Designing a minibinder against bacterial thioredoxin

A methionine on a surface loop, two residues along from an aspartate, was the most distinctive feature of this site on bacterial thioredoxin, a small redox protein. The binder was a minibinder of 83 residues. Both the complexes described here and the binding outcomes drawn from them were computed, and nothing was measured.

Target sequence: MAQRINKDNFEEKVLKSPLPVLVDFYSDSCIPCKQLSPVLGDIEDEREDTLSVYKVNVNYDMELAEKYDVMGVPALRLFVQGEVKAERAGAAGKADIEAWIDENLK

Starting binder sequence: GLSLREFAKYLPAEFLKDPKAFYLKMKRRIKELEKENPEEAEEVRRKFYSFMLNYGHTKDKEVVREKAREFRDELEEIFRKYQ

Predicted structure:
């Protein structure tokens, strides 16, 4: 399962990460977010040496959602060397997300 | 351009037309309001992000139109509170 993070450890876990980081913005009442969570867990497990995966609960971290212009959940952000490399909105299947990750990490 | 109070009157149409452009226009106007009335701006900001996070990706036009109108009405109530 992807670890939940917040504003207190976002810099350490995401911005200062030596690996690319996939961040999932979600909310407690979001059914598509619940469906996405196990997909991201599988991706994390398969790529543990090359990609970190975290999630942010927008109900408790609206400032982070605002900073990264999250316009709805679920929302994915791919960070590389502390900067957003790519973003996508909405839920998708594992293959679509993996293709998106691979395209943006080339 | 229009103040936040004037822009909010067009909120349902603006959101339906271009949600990303609407988001940026609202964000800018909330920052402008914050300079004049930080407490009012914070109430508006919370309603705005709640709306966007719940309905920003909703595809059902009937639901979106209804929720955008509800959001506009909530903002107008905030505006009256601070008049």

That methionine was the target's M71, in a loop running from D69 to P74, beside a helix bearing M62, A65 and E66. The binder faced this surface with its third helix (K20, Y23, K27), its fourth helix (R45, Y49, M52, L53) and the loop that followed (H57). Each step made one or more swaps in the template, meaning the best design so far, and was compared with it.

1. Y49R, in the binder's fourth helix, was predicted to be harmful. The tyrosine had rested against the target's M62 and E66. Arginine could in principle pair with the glutamate, but the variant could not be placed reliably on the target. A flexible, charged chain was perhaps a poor substitute for a flat ring beside methionine.

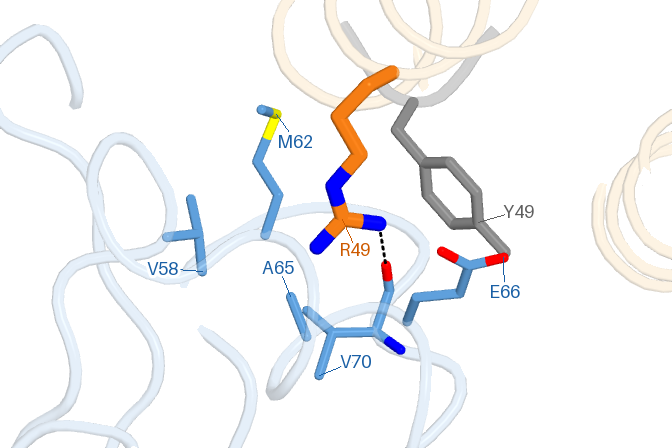
Y49R near the target's M62 and E66, with the old side chain gray, the new one orange and target residues blue. These views use one predicted model apiece and draw its polar contacts as dashes; the discussion ignores those that don't recur across predictions.

2. With Y49S, predicted affinity decreased. Serine kept a hydroxyl but was much too short to cover the target's M62 and E66 as tyrosine had, and the modelled binding position became uncertain. The starting design remained the template.

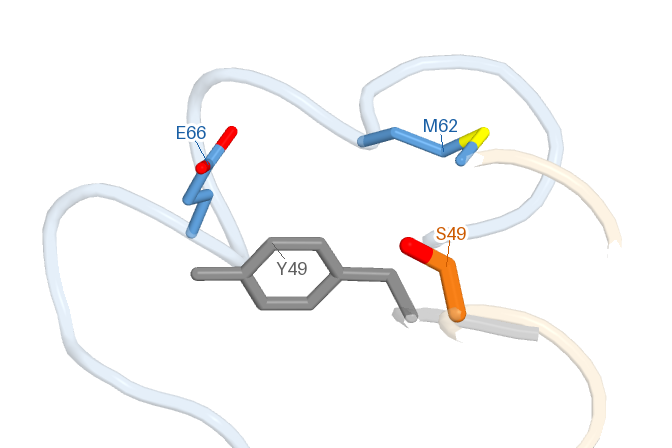
Y49S beside the target's M62 and E66.

3. K27R, in the third helix, was predicted to destabilize the complex. Lysine had formed a salt bridge with the target's D69, whereas the arginine variant gave no trustworthy arrangement. Since the charge was conserved, the length or broader tip of arginine may have been the difficulty.

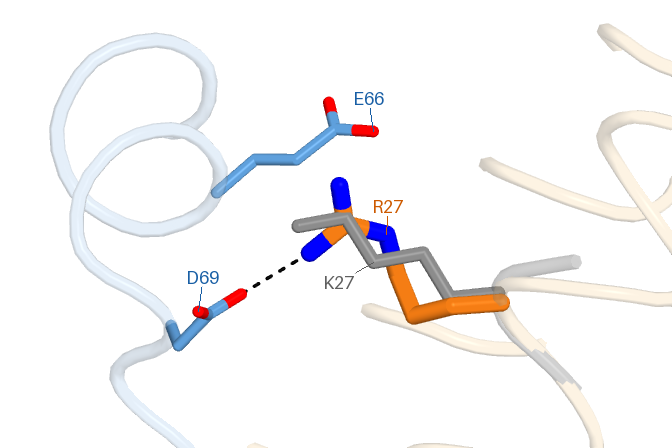
K27R with the target's E66 and D69.

4. The pair M52K/G56K was predicted to be very harmful. The binder's M52 had lain against the target's M71, which G56, in the binder's loop, only grazed. Two positive charges beside a nonpolar side chain offered a plausible cause, as did the loss of glycine's backbone freedom. With no dependable model of the complex, and both swaps made together, neither could be singled out.

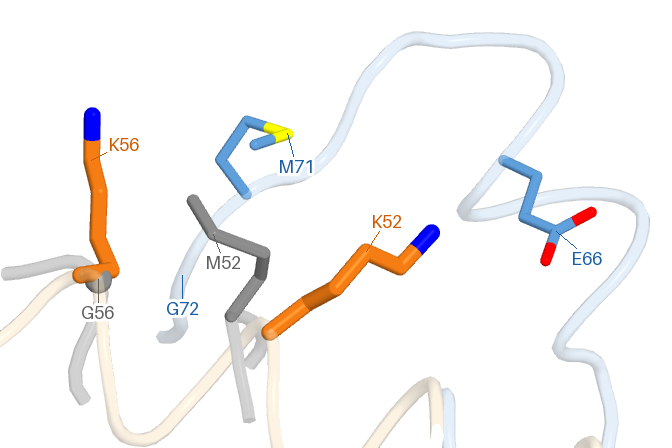
M52K/G56K near the target's E66, M71 and G72.

5. Predicted affinity fell sharply with Y23K/M52E. The binder's Y23 had hydrogen-bonded to the target's D69 and leaned on both D69 and M71, while M52 also touched M71. The swaps replaced these uncharged neighbors of the methionine with charged ones, and no convincing binding position emerged. Lost nonpolar contact was a likely reason, though each swap's share was unknown.

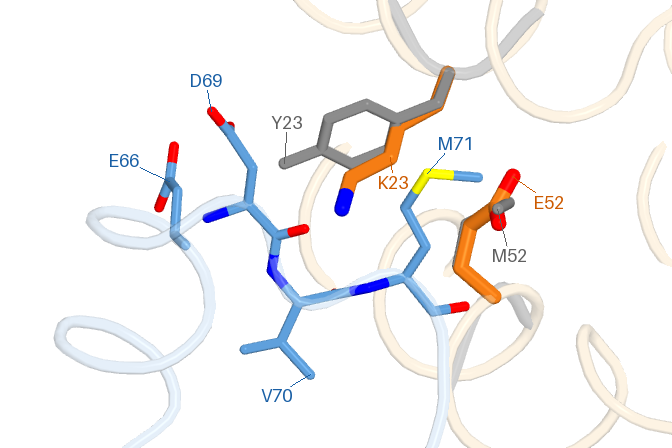
Y23K/M52E laid onto the earlier design's pose, with the target's E66, D69, V70 and M71.

6. Y49F was predicted to be harmless, leaving affinity about the same. Phenylalanine preserved the contacts with the target's M62 and E66 and also reached A65. Set beside the arginine and serine results, this suggested that the ring mattered at this position and the hydroxyl was dispensable. With no clear gain, the template kept its tyrosine.

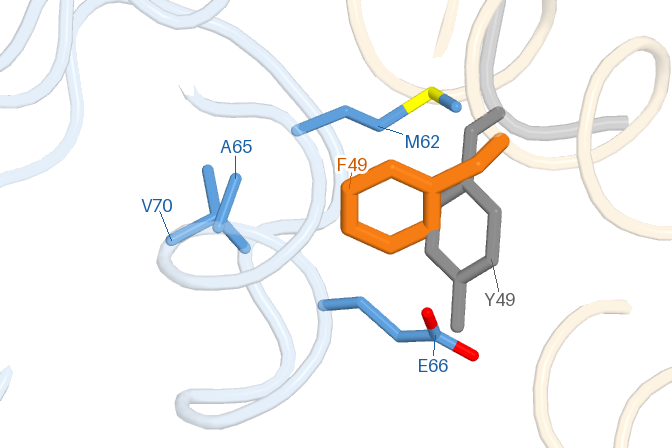
Y49F among the target's M62, A65, E66 and V70.

7. Y23W/Y49K was predicted to destabilize the complex severely. It exchanged the tyrosine at the target's D69 and M71 for a bulkier ring, and the tyrosine at M62 and E66 for a charged chain. Where this variant would sit was unclear. The result agreed with the earlier losses on removing the ring at 49, but could not show whether tryptophan alone was tolerated at 23.

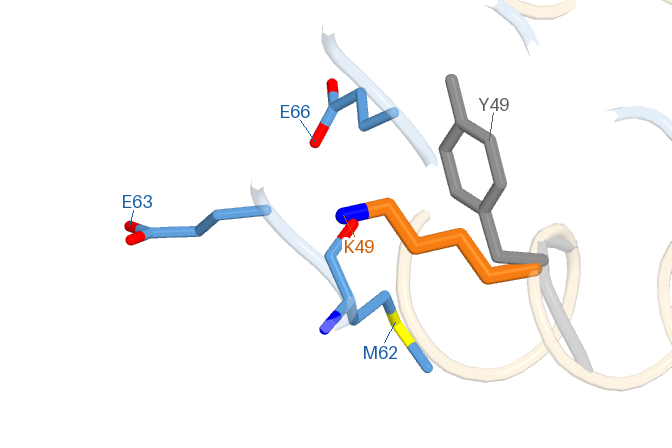
The Y49K swap of this pair, laid onto the earlier design's pose, with the target's M62, E63 and E66.

8. L53F, in the fourth helix, brought a large increase in predicted affinity. Leucine had touched the target's V58, V70 and G72. Phenylalanine kept both valines, gave up G72 and extended to M62 and A65 on the target's helix. The larger ring apparently filled the hydrophobic space between helix and loop more completely. This design became the template.

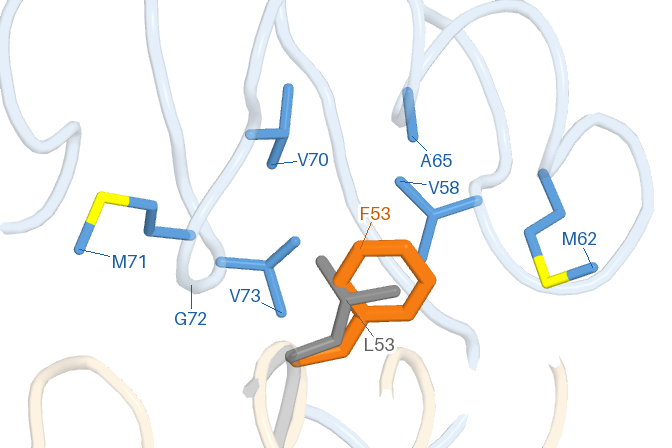
L53F amid the target's V58, M62, A65, V70 and G72.

9. R45I, earlier in the same helix, was predicted to be strongly harmful. In the template, arginine lay along the target's M62 and made a salt bridge with E66. Isoleucine, short and branched, could offer nonpolar surface but neither the reach nor the charge. This probably explained the loss, although the variant's placement was too uncertain to confirm it.

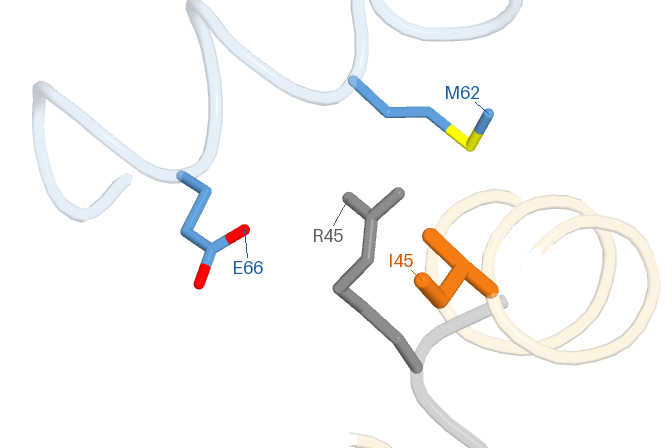
R45I facing the target's M62 and E66.

10. Y49N lowered predicted affinity. Asparagine still touched the target's M62 and replaced the ring's packing on E66 with a hydrogen bond. The backbone of the binder's F53 also gained a hydrogen bond to that of the target's V73. These polar links seemingly did not repay the loss of a broad aromatic surface, and Y49 stayed.

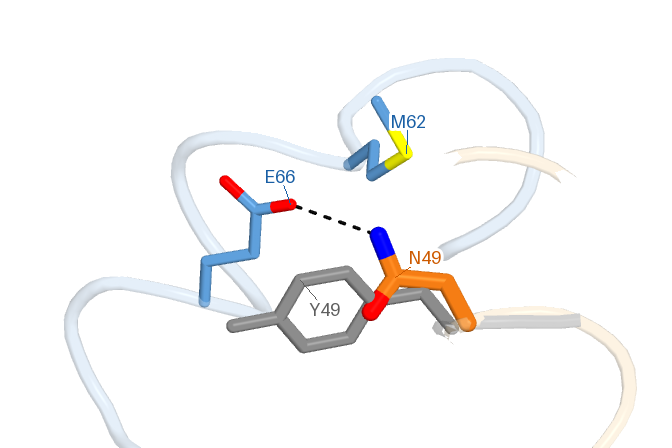
Y49N next to the target's M62 and E66.

11. For Y23M, the prediction was a much less stable complex. Methionine maintained contact with the target's D69 and M71 but could not reproduce tyrosine's hydrogen bond to D69. The backbone bond between the binder's F53 and the target's V73 appeared again without rescuing the design. Nonpolar contact alone looked insufficient at 23, where the hydroxyl, the rigid ring or both seemed to count.

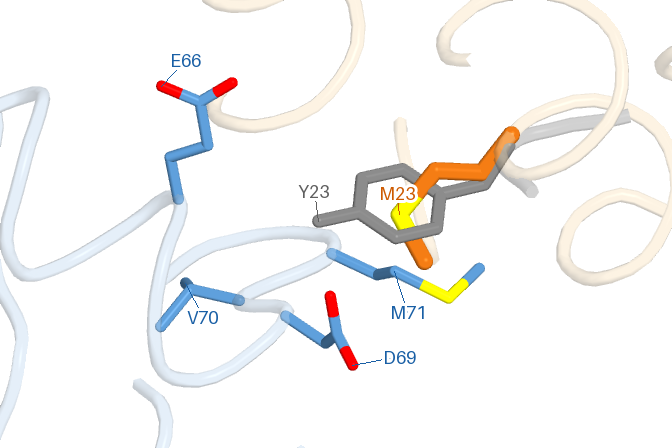
Y23M with the target's D69 and M71 and the nearby E66 and V70.

12. Y23R caused a steep decrease in predicted affinity. Arginine might have paired with the target's D69, but it lacked the ring that tyrosine laid against D69 and M71, and the complex could not be modelled with confidence. Together with the previous step, this suggested that tyrosine suited the spot by combining a hydrogen bond with a flat packing surface.

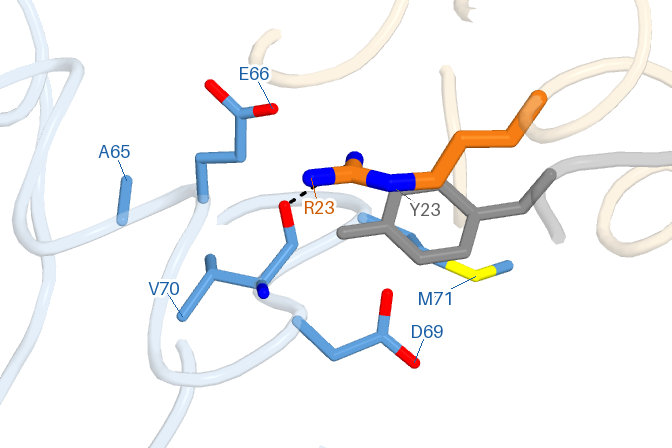
Y23R near the target's E66, D69, V70 and M71.

13. L24F, in the third helix, was predicted to be helpful. Leucine had made no lasting contact with the target, whereas phenylalanine reached D69 and M71. Methionine's sulfur and methyl group sit well against aromatic rings, so a second ring next to the binder's Y23 plausibly enclosed M71 more fully. The swap joined L53F in the template.

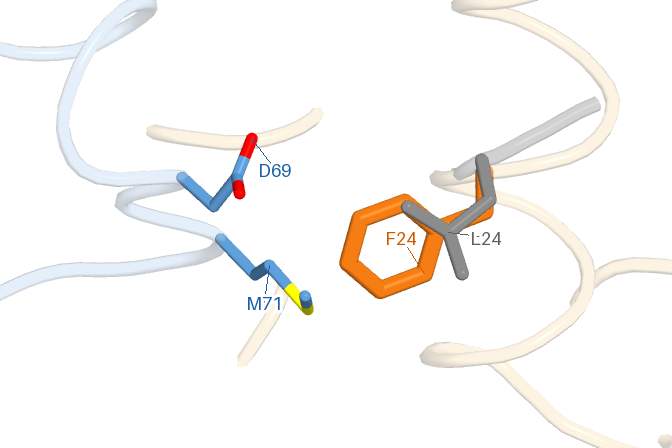
L24F alongside the target's D69 and M71.

14. F53L, a return to the original residue, was predicted to destabilize the complex greatly. Leucine held on to the target's V58 and V70 but no longer reached A65. Elsewhere, the binder's M52 lost contact with M71 and its H57 with V73. The ring at 53 thus seemed both to fill its own pocket and to help seat its neighbors, and it was retained.

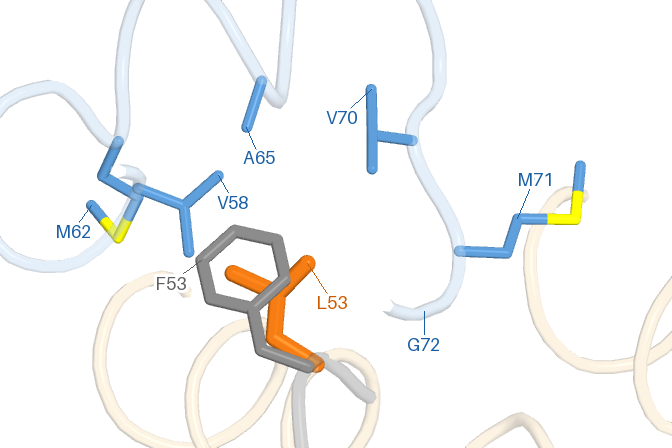
F53L among the target's V58, A65, V70 and M71.

15. E42K, in the fourth helix, left predicted affinity essentially unchanged. Glutamate had only brushed the target's M62, and lysine made no persistent contact. The binder's Y49 picked up a hydrogen bond to the target's E66, with no evident benefit. Position 42 probably lay too far out for a charge reversal to matter, and the template stood.

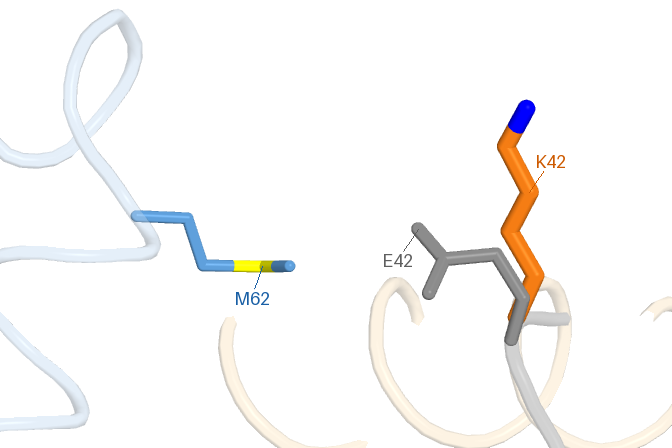
E42K and the target's M62.

16. F24W/K27Y was predicted to be highly harmful. The binder's F24 had covered the target's D69 and M71, while K27 made its salt bridge with D69 and a hydrogen bond to the backbone of E66. Tyrosine removed that positive charge, and tryptophan may have crowded the loop. No reliable arrangement was found, and the two effects could not be separated.

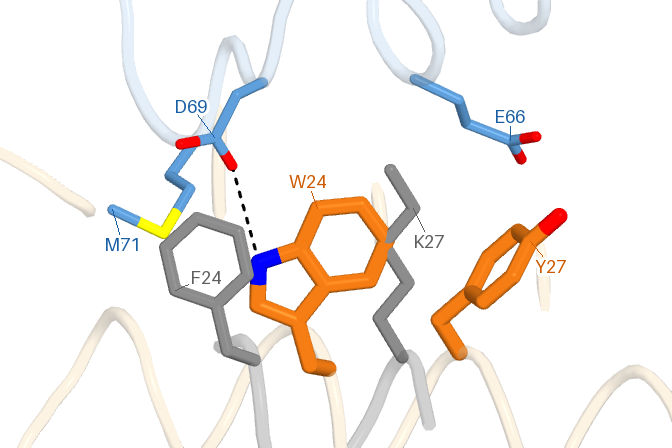
F24W/K27Y with the target's E66, D69 and M71.

17. Predicted affinity dropped steeply with F53Y. Tyrosine touched the same target residues as phenylalanine, V58, A65 and V70, and the binder's Y49 gained a hydrogen bond to E66, so the contacts did not explain the loss. One possibility was the cost of burying a hydroxyl among nonpolar side chains. The same hydroxyl had made little difference at 49.

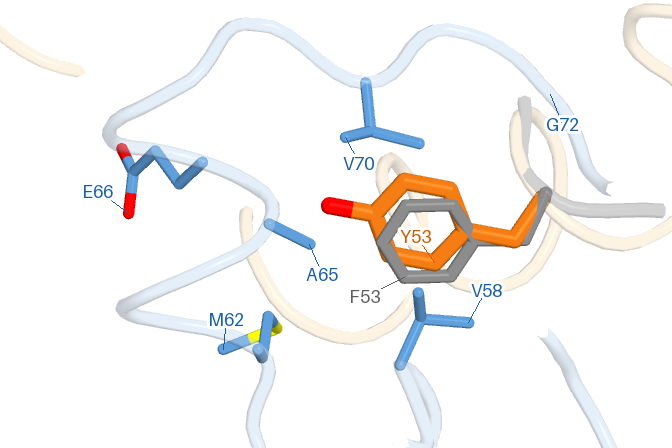
F53Y surrounded by the target's V58, M62, A65 and V70.

18. K20R/H57L was predicted to stabilize the complex. In the third helix, arginine lay against the target's M71 as lysine had. In the binder's loop, histidine had touched G72 and V73 in this template, and leucine kept those while adding P74 and A89. The wider nonpolar contact suggested a contribution from leucine, but neither swap was tried alone. Both were carried forward.

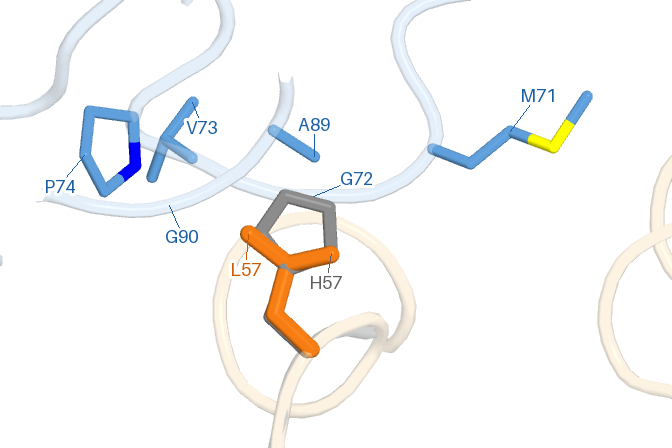
The H57L swap of this pair, with the target's G72, V73, P74 and A89.

The best design overall was the one from step 18, carrying K20R/L24F/L53F/H57L. Its predicted affinity was far higher than that of the starting design, and its interface was modelled with confidence.

Final binder sequence: GLSLREFAKYLPAEFLKDPRAFYFKMKRRIKELEKENPEEAEEVRRKFYSFMFNYGLTKDKEVVREKAREFRDELEEIFRKYQ

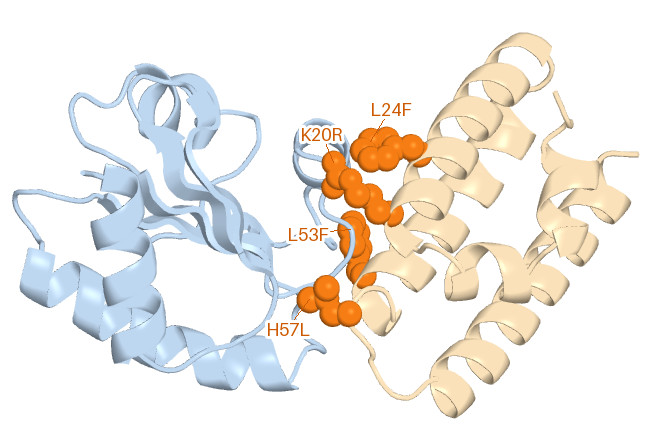
The whole final complex, with the target pale blue, the binder pale orange and the side chains that differ from the start as orange spheres.

The predictions favored a binder that filled the target's hydrophobic patch at V58, A65 and V70 with phenylalanine at position 53, where leucine appeared too small and tyrosine too polar. They also favored enclosing the target's M71 with the binder's Y23, F24 and M52, with a long side chain at 20. Leucine at 57 suited the surface from G72 to P74 and A89, although its benefit was seen only together with K20R. Over the target's M62 and E66, position 49 called for an aromatic ring, either tyrosine or phenylalanine.

The target's acidic residues were best served by the partners they began with: the binder's Y23 and K27 for D69, and R45 for E66. The predictions argued against replacing these, even with arginine at 27, and against small or charged residues at 49. Charges at 52 and tryptophan at 23 or 24 also looked unfavorable, though they were tried only alongside other swaps. Overall, the predictions favored close nonpolar packing with the existing salt bridges intact, and an added hydrogen bond did not make up for a lost ring.